Engineer: The target is a bacterial addiction module toxin of the HicA family: MPKRLNAREIEAFLKKGGFVLVSQEGSHRKWMNRSTGRMVIVPMHQGKELPIGTMMSIIKGSGLSKDFFGL

The starting nanobody, numbered sequentially along the chain, is: EVQLVESGGGLVQPGGSLRLSCAASGVTFSNNVMGWFRQAPGKGREFVATHERFLGKGRTNYADSVKGRFTISRDNAGNSVYLQMNSLRAEDTAVYYCLFVAIPSVDAAIVEQYWGQGTQVTVSS

Analyst: All structures and binding outcomes here are computed, not measured.

Engineer: The first round pairs the nanobody's Glu52→Gln in CDR2 with Ala108→Asp in CDR3. Glu52 hydrogen-bonds to target Ser23 and salt-bridges Lys30, while Ala108 has a backbone hydrogen bond with Ser57. What happens?

Analyst: The pair is predicted to impair binding severely, and no reliable complex emerges. Neutral glutamine cannot keep the salt bridge, though the added charge at 108 could also be responsible.

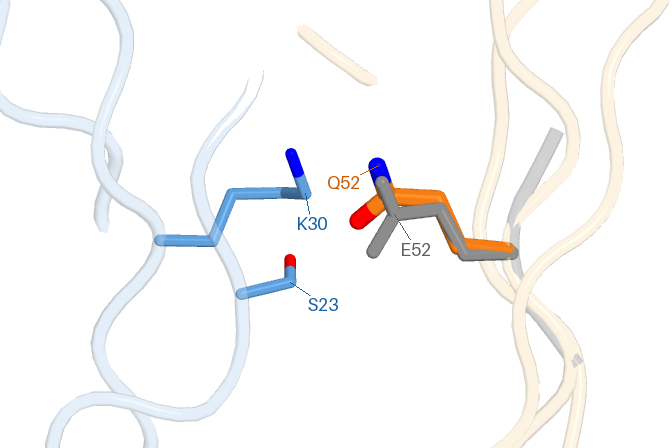
Glu52→Gln on the earlier pose, with the old side chain gray, the new one orange and target Ser23 and Lys30 blue. The close-ups each come from a single predicted structure, whose polar contacts are dashed; the discussion ignores those that don't recur across predictions.

Engineer: What about Ala108→Asn with Leu99→Phe? Leu99, in CDR3, only grazes target Met32 and Gly37.

Analyst: These are predicted to impair binding. Asn108 keeps the backbone bond and Phe99 rests on Met32, but framework Phe47 loses its backbone bond to target Arg34. Extra bulk may shift the fit.

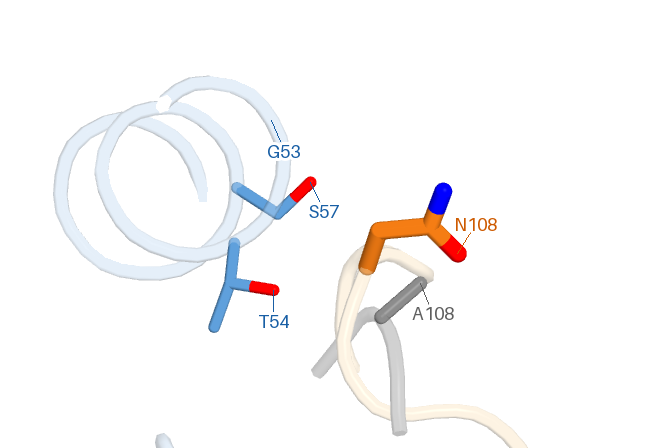
Ala108→Asn beside target Gly53, Thr54 and Ser57.

Engineer: And Val33→Leu with Glu52→His? Val33, in CDR1, lies against target Met39, and Glu52 holds Ser23 and Lys30.

Analyst: Predicted binding is greatly impaired, with no trustworthy pose. Again the acid facing Lys30 is gone, although leucine might also crowd Met39.

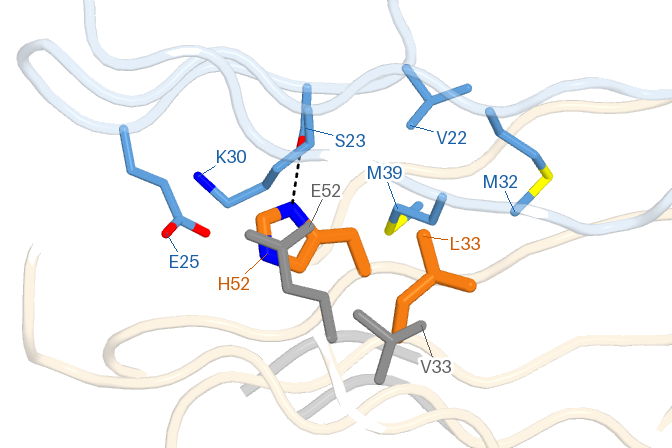
Glu52→His and Val33→Leu near target Ser23, Lys30 and Met39.

Engineer: Next come Leu99→Pro and Val101→Ala in CDR3. Leu99 has little contact, and Val101 sits on target Met39.

Analyst: They are predicted to impair binding sharply, leaving the pose uncertain. Proline may distort the loop's base, and alanine offers Met39 less hydrophobic surface.

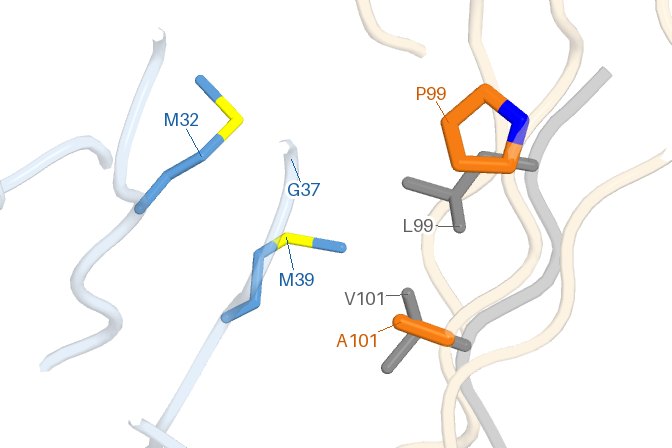
Val101→Ala and Leu99→Pro near target Met32, Gly37 and Met39.

Engineer: How about Lys57→Arg in CDR2 and Val111→Met in CDR3? They touch target Glu25 and Ile41, respectively.

Analyst: Together they are predicted to improve binding, and this becomes the template, the best design so far. Arg57 salt-bridges Glu25, while Met111 spreads over Met39, Val40 and Ile41. Better charge pairing and wider hydrophobic coverage are both plausible causes, and this round cannot separate them.

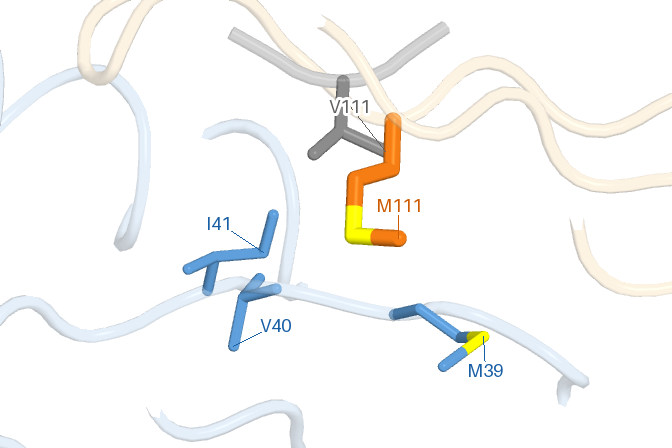
Val111→Met with target Met39, Val40 and Ile41.

Engineer: What does Phe54→Trp do? In the template, this CDR2 ring contacts target Glu25 and Lys30.

Analyst: It is predicted to improve binding and joins the template. Tryptophan keeps both contacts and adds Ser23, Gln24, His28 and Ile41, so the larger ring probably covers this strand surface more fully. The nanobody's Asp107 also gains contacts with the helix bearing Thr54 and Ser57.

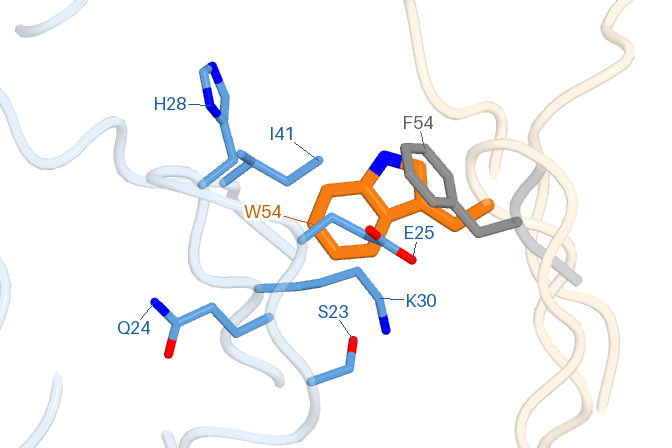
Phe54→Trp among target Ser23, Gln24, Glu25, His28, Lys30 and Ile41.

Engineer: Now take Asp107→Asn and Ala109→Leu in CDR3. Asp107 hydrogen-bonds to target His28, touches Pro43 and Thr54, and has a backbone bond with Ser57. Ala109 just brushes Ser57.

Analyst: The prediction is strongly impaired binding. Leu109 reaches Ile41, Thr54 and Ser57, but Asn107 only skims His28, and the nanobody's Trp54 loses Ser23 and Gln24. The new packing seems to come at the expense of established contacts.

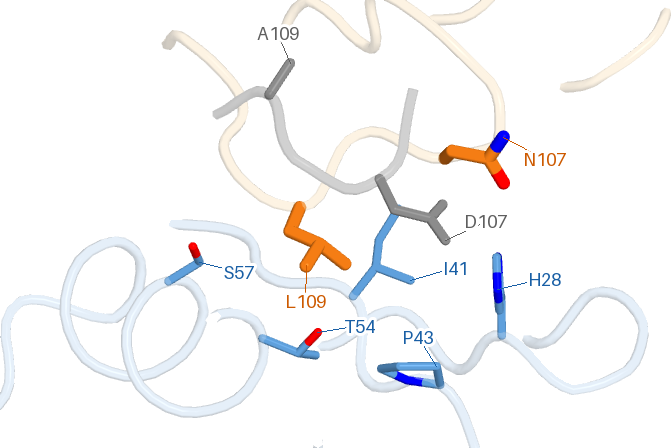
Asp107→Asn and Ala109→Leu near target His28, Ile41 and Thr54, with the old binder on the new pose.

Engineer: And Ile103→Met with Ala108→Thr, also in CDR3? Ile103 hardly meets target Ile41, and Ala108 now lies against Gly53.

Analyst: Binding is predicted to be much impaired. Met103 finds Lys30 and Thr108 grazes Ile41, while Trp54 loses Ser23, Gln24 and His28. Either mutation may unsettle the tryptophan's fit.

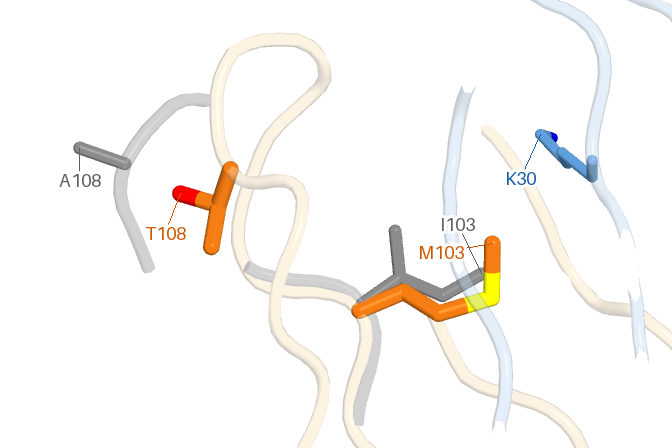
Ala108→Thr and Ile103→Met with target Lys30, the old binder overlaid on the new pose.

Engineer: What of Asp107→Arg alone, at the position linking target His28, Pro43 and the helix?

Analyst: It is predicted to impair binding heavily. Arginine makes no lasting target contact, suggesting that this spot suits a short, acidic hydrogen-bond acceptor.

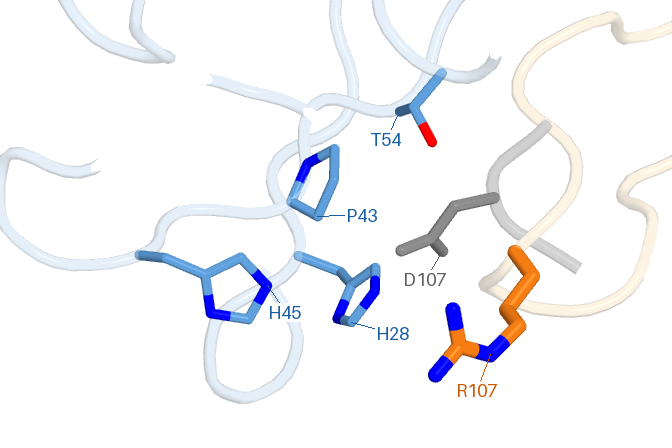
Asp107→Arg near target His28, Pro43, His45 and Thr54.

Engineer: Then Met111→Glu? The methionine covers target Lys30, Met39, Val40 and Ile41.

Analyst: A large impairment of binding is predicted. Glu111 holds no stable contact, and Asp107 loses His28, Pro43 and Thr54. Despite Lys30 nearby, this mostly hydrophobic patch probably cannot accommodate a charge.

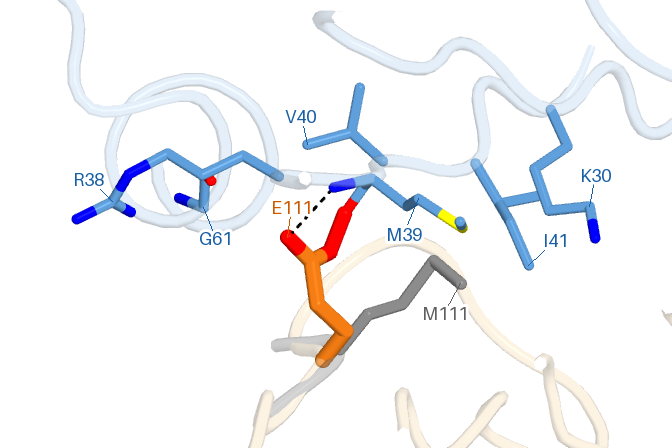
Met111→Glu near target Lys30, Met39, Val40 and Ile41.

Engineer: Suppose Met111→Arg, on that same patch, comes with Arg59→Tyr. Arg59, in CDR2, salt-bridges target Glu25 and hydrogen-bonds to the Gln24 backbone.

Analyst: That is predicted to impair binding severely, with no dependable pose. It removes a salt bridge and again puts a charge on the hydrophobic patch, and either could suffice.

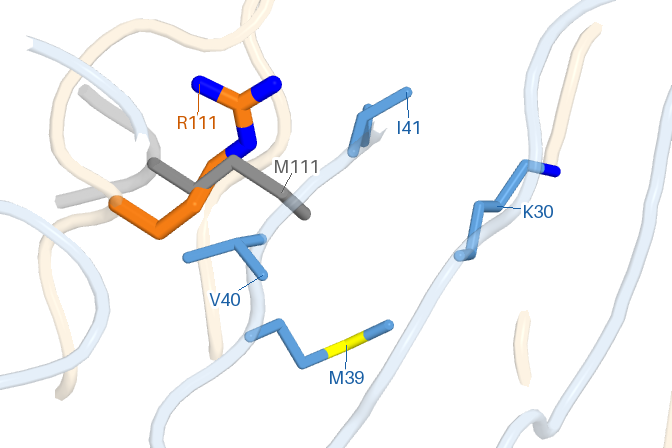
Met111→Arg near target Lys30, Met39, Val40 and Ile41.

Engineer: How does Asp107→Asn fare with Ile110→Leu? Asp107 bonds to target His28 and Ser57, and Ile110 leans on Ser57 and Lys60 in the helix.

Analyst: Predicted binding is again greatly impaired. Asn107 makes no persistent contact, and Leu110 merely brushes Lys60 and Gly61. The aspartate's charge may matter, though asparagine is never tried alone.

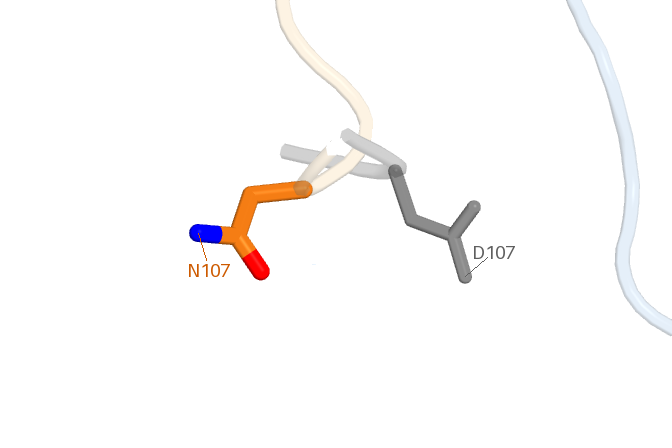
Asp107→Asn, with the old binder on the new pose and no target residue close enough to draw.

Engineer: What about Val33→Lys and Arg57→Lys? Val33 contacts target Met39, and Arg57 pairs with Glu25.

Analyst: They are predicted to impair binding drastically, and no pose is credible. The starting design tolerates Lys57, so a charge beside hydrophobic Met39 is the likelier cause.

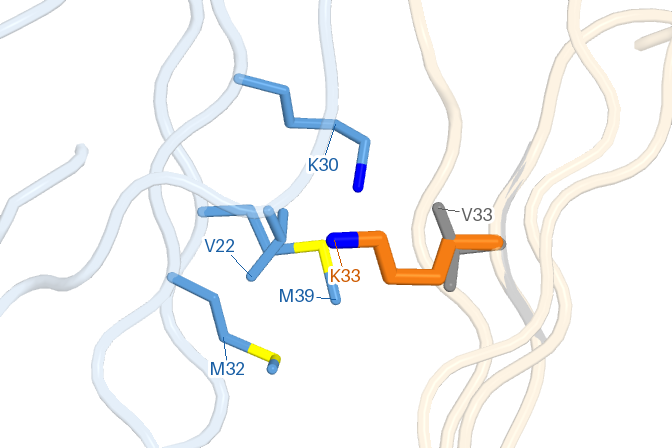
Val33→Lys on the earlier pose, near target Val22, Lys30, Met32 and Met39.

Engineer: Consider Leu99→Ile with Ile110→Glu. Leu99 skims target Gly37 and Met39, while Ile110 rests on Ser57 and Lys60.

Analyst: The pair is predicted to impair binding greatly. Ile99 meets Gly37 and Glu110 salt-bridges Lys60, but Asp107 loses Pro43, Thr54 and Ser57. The new bridge apparently cannot offset a poorly seated loop.

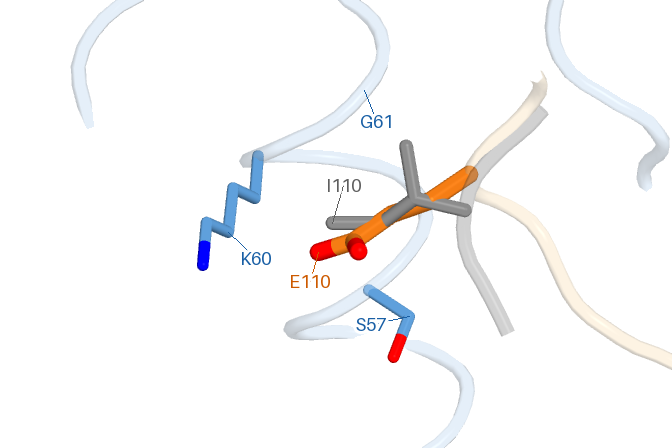
Ile110→Glu beside target Ser57, Lys60 and Gly61.

Engineer: And Ala108→Ser with Ala109→Ser? The first alanine touches target Gly53, and the second scarcely reaches Ser57.

Analyst: Impaired binding is predicted. Ser109 contacts Ser57, but Ser108 has no stable partner, and Asp107 loses the same three contacts. Even small polar groups may disturb this loop.

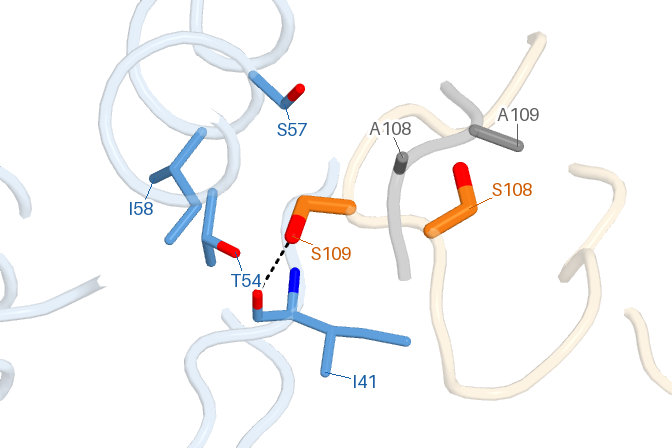
Ala108→Ser and Ala109→Ser near target Ile41, Thr54, Ser57 and Ile58, with the old binder on the new pose.

Engineer: What does Ile110→Asn do by itself, where isoleucine meets target Ser57 and Lys60?

Analyst: It is predicted to impair binding sharply. Asparagine only grazes Lys60, and Asp107 again leaves Pro43 and the helix. With the leucine and glutamate variants, this suggests that isoleucine's shape, as well as its hydrophobicity, steadies CDR3.

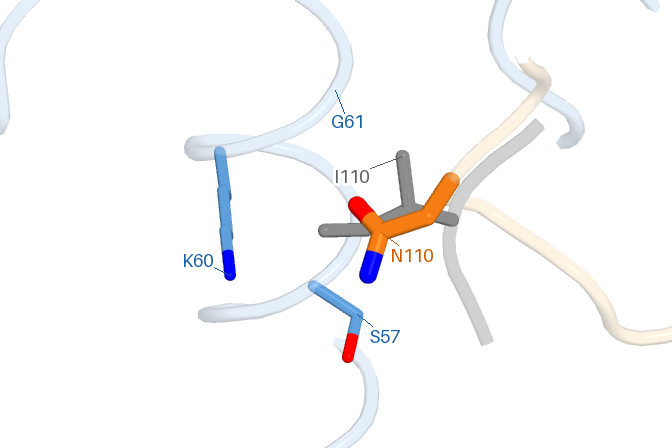
Ile110→Asn beside target Ser57, Lys60 and Gly61.

Engineer: And Gln113→Leu in CDR3? The glutamine hydrogen-bonds to the backbone of target Thr36 and Gly37 and touches Arg38.

Analyst: This mutation is predicted to impair binding. Leucine lies against Gly37 and Arg38 but cannot make those bonds, which probably help position the loop, since Asp107 also slips from Pro43 and the helix.

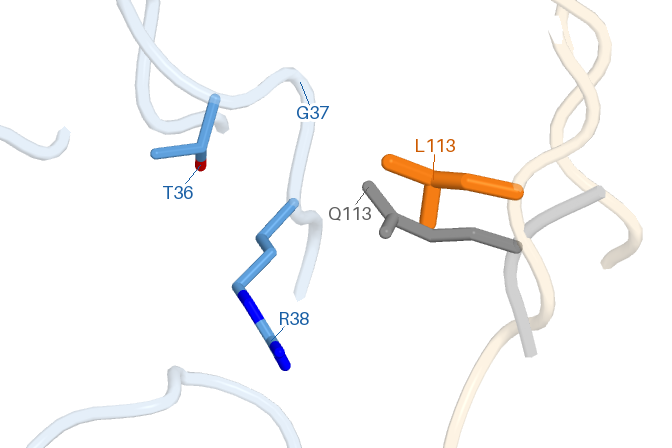
Gln113→Leu beside target Thr36, Gly37 and Arg38.

Engineer: How about Arg57→His with Val101→Ile? Arg57 salt-bridges target Glu25, and Val101 contacts Met39.

Analyst: Binding is predicted to be strongly impaired. Both keep their neighbors, but His57 forms no salt bridge, Arg59 loses its Gln24 bond, and Asp107 loses Pro43 and Thr54. The missing charge or the added bulk could be responsible.

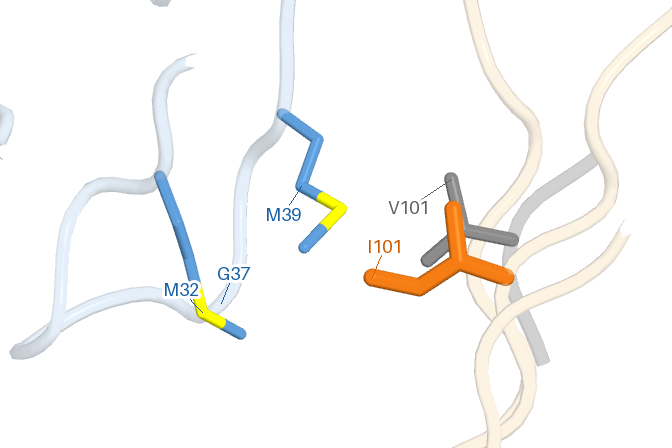
Val101→Ile near target Met32, Gly37 and Met39.

Engineer: Which design is best overall?

Analyst: The template carrying Phe54→Trp, Lys57→Arg and Val111→Met has a confidently modelled interface and is predicted to improve binding over the start: EVQLVESGGGLVQPGGSLRLSCAASGVTFSNNVMGWFRQAPGKGREFVATHERWLGRGRTNYADSVKGRFTISRDNAGNSVYLQMNSLRAEDTAVYYCLFVAIPSVDAAIMEQYWGQGTQVTVSS

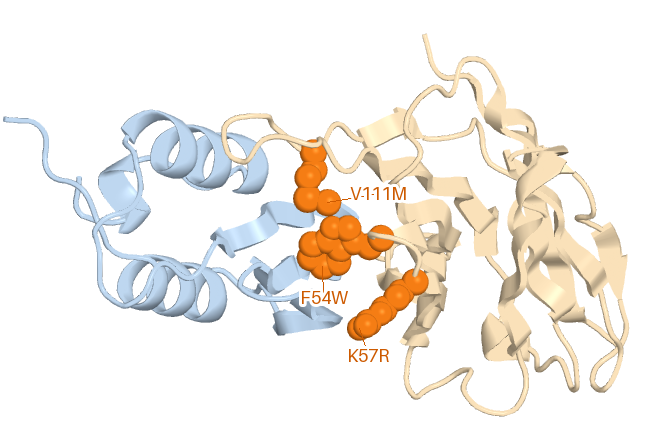
The final complex, target pale blue and binder pale orange, with side chains that differ from the start as orange spheres.

Engineer: So what does this target want from a binder?

Analyst: The predictions favor a large aromatic at nanobody position 54 and methionine at 111, covering the target's strands around Lys30 and Ile41. They favor Asp107 against target His28, Ile110 against the helix, and Gln113 bonding to the Thr36 and Gly37 backbone.

Less certainly, since these positions change only in pairs, they favor Glu52 opposite target Lys30, arginines at 57 and 59 opposite Glu25, valines at 33 and 101 on Met39, and alanines at 108 and 109. Framework Phe37 and Phe47 contact target Arg34 but are never varied.

Avoid charges on the hydrophobic patch from Met39 to Ile41, and be wary of CDR3 mutations that gain a contact while loosening Trp54 or Asp107.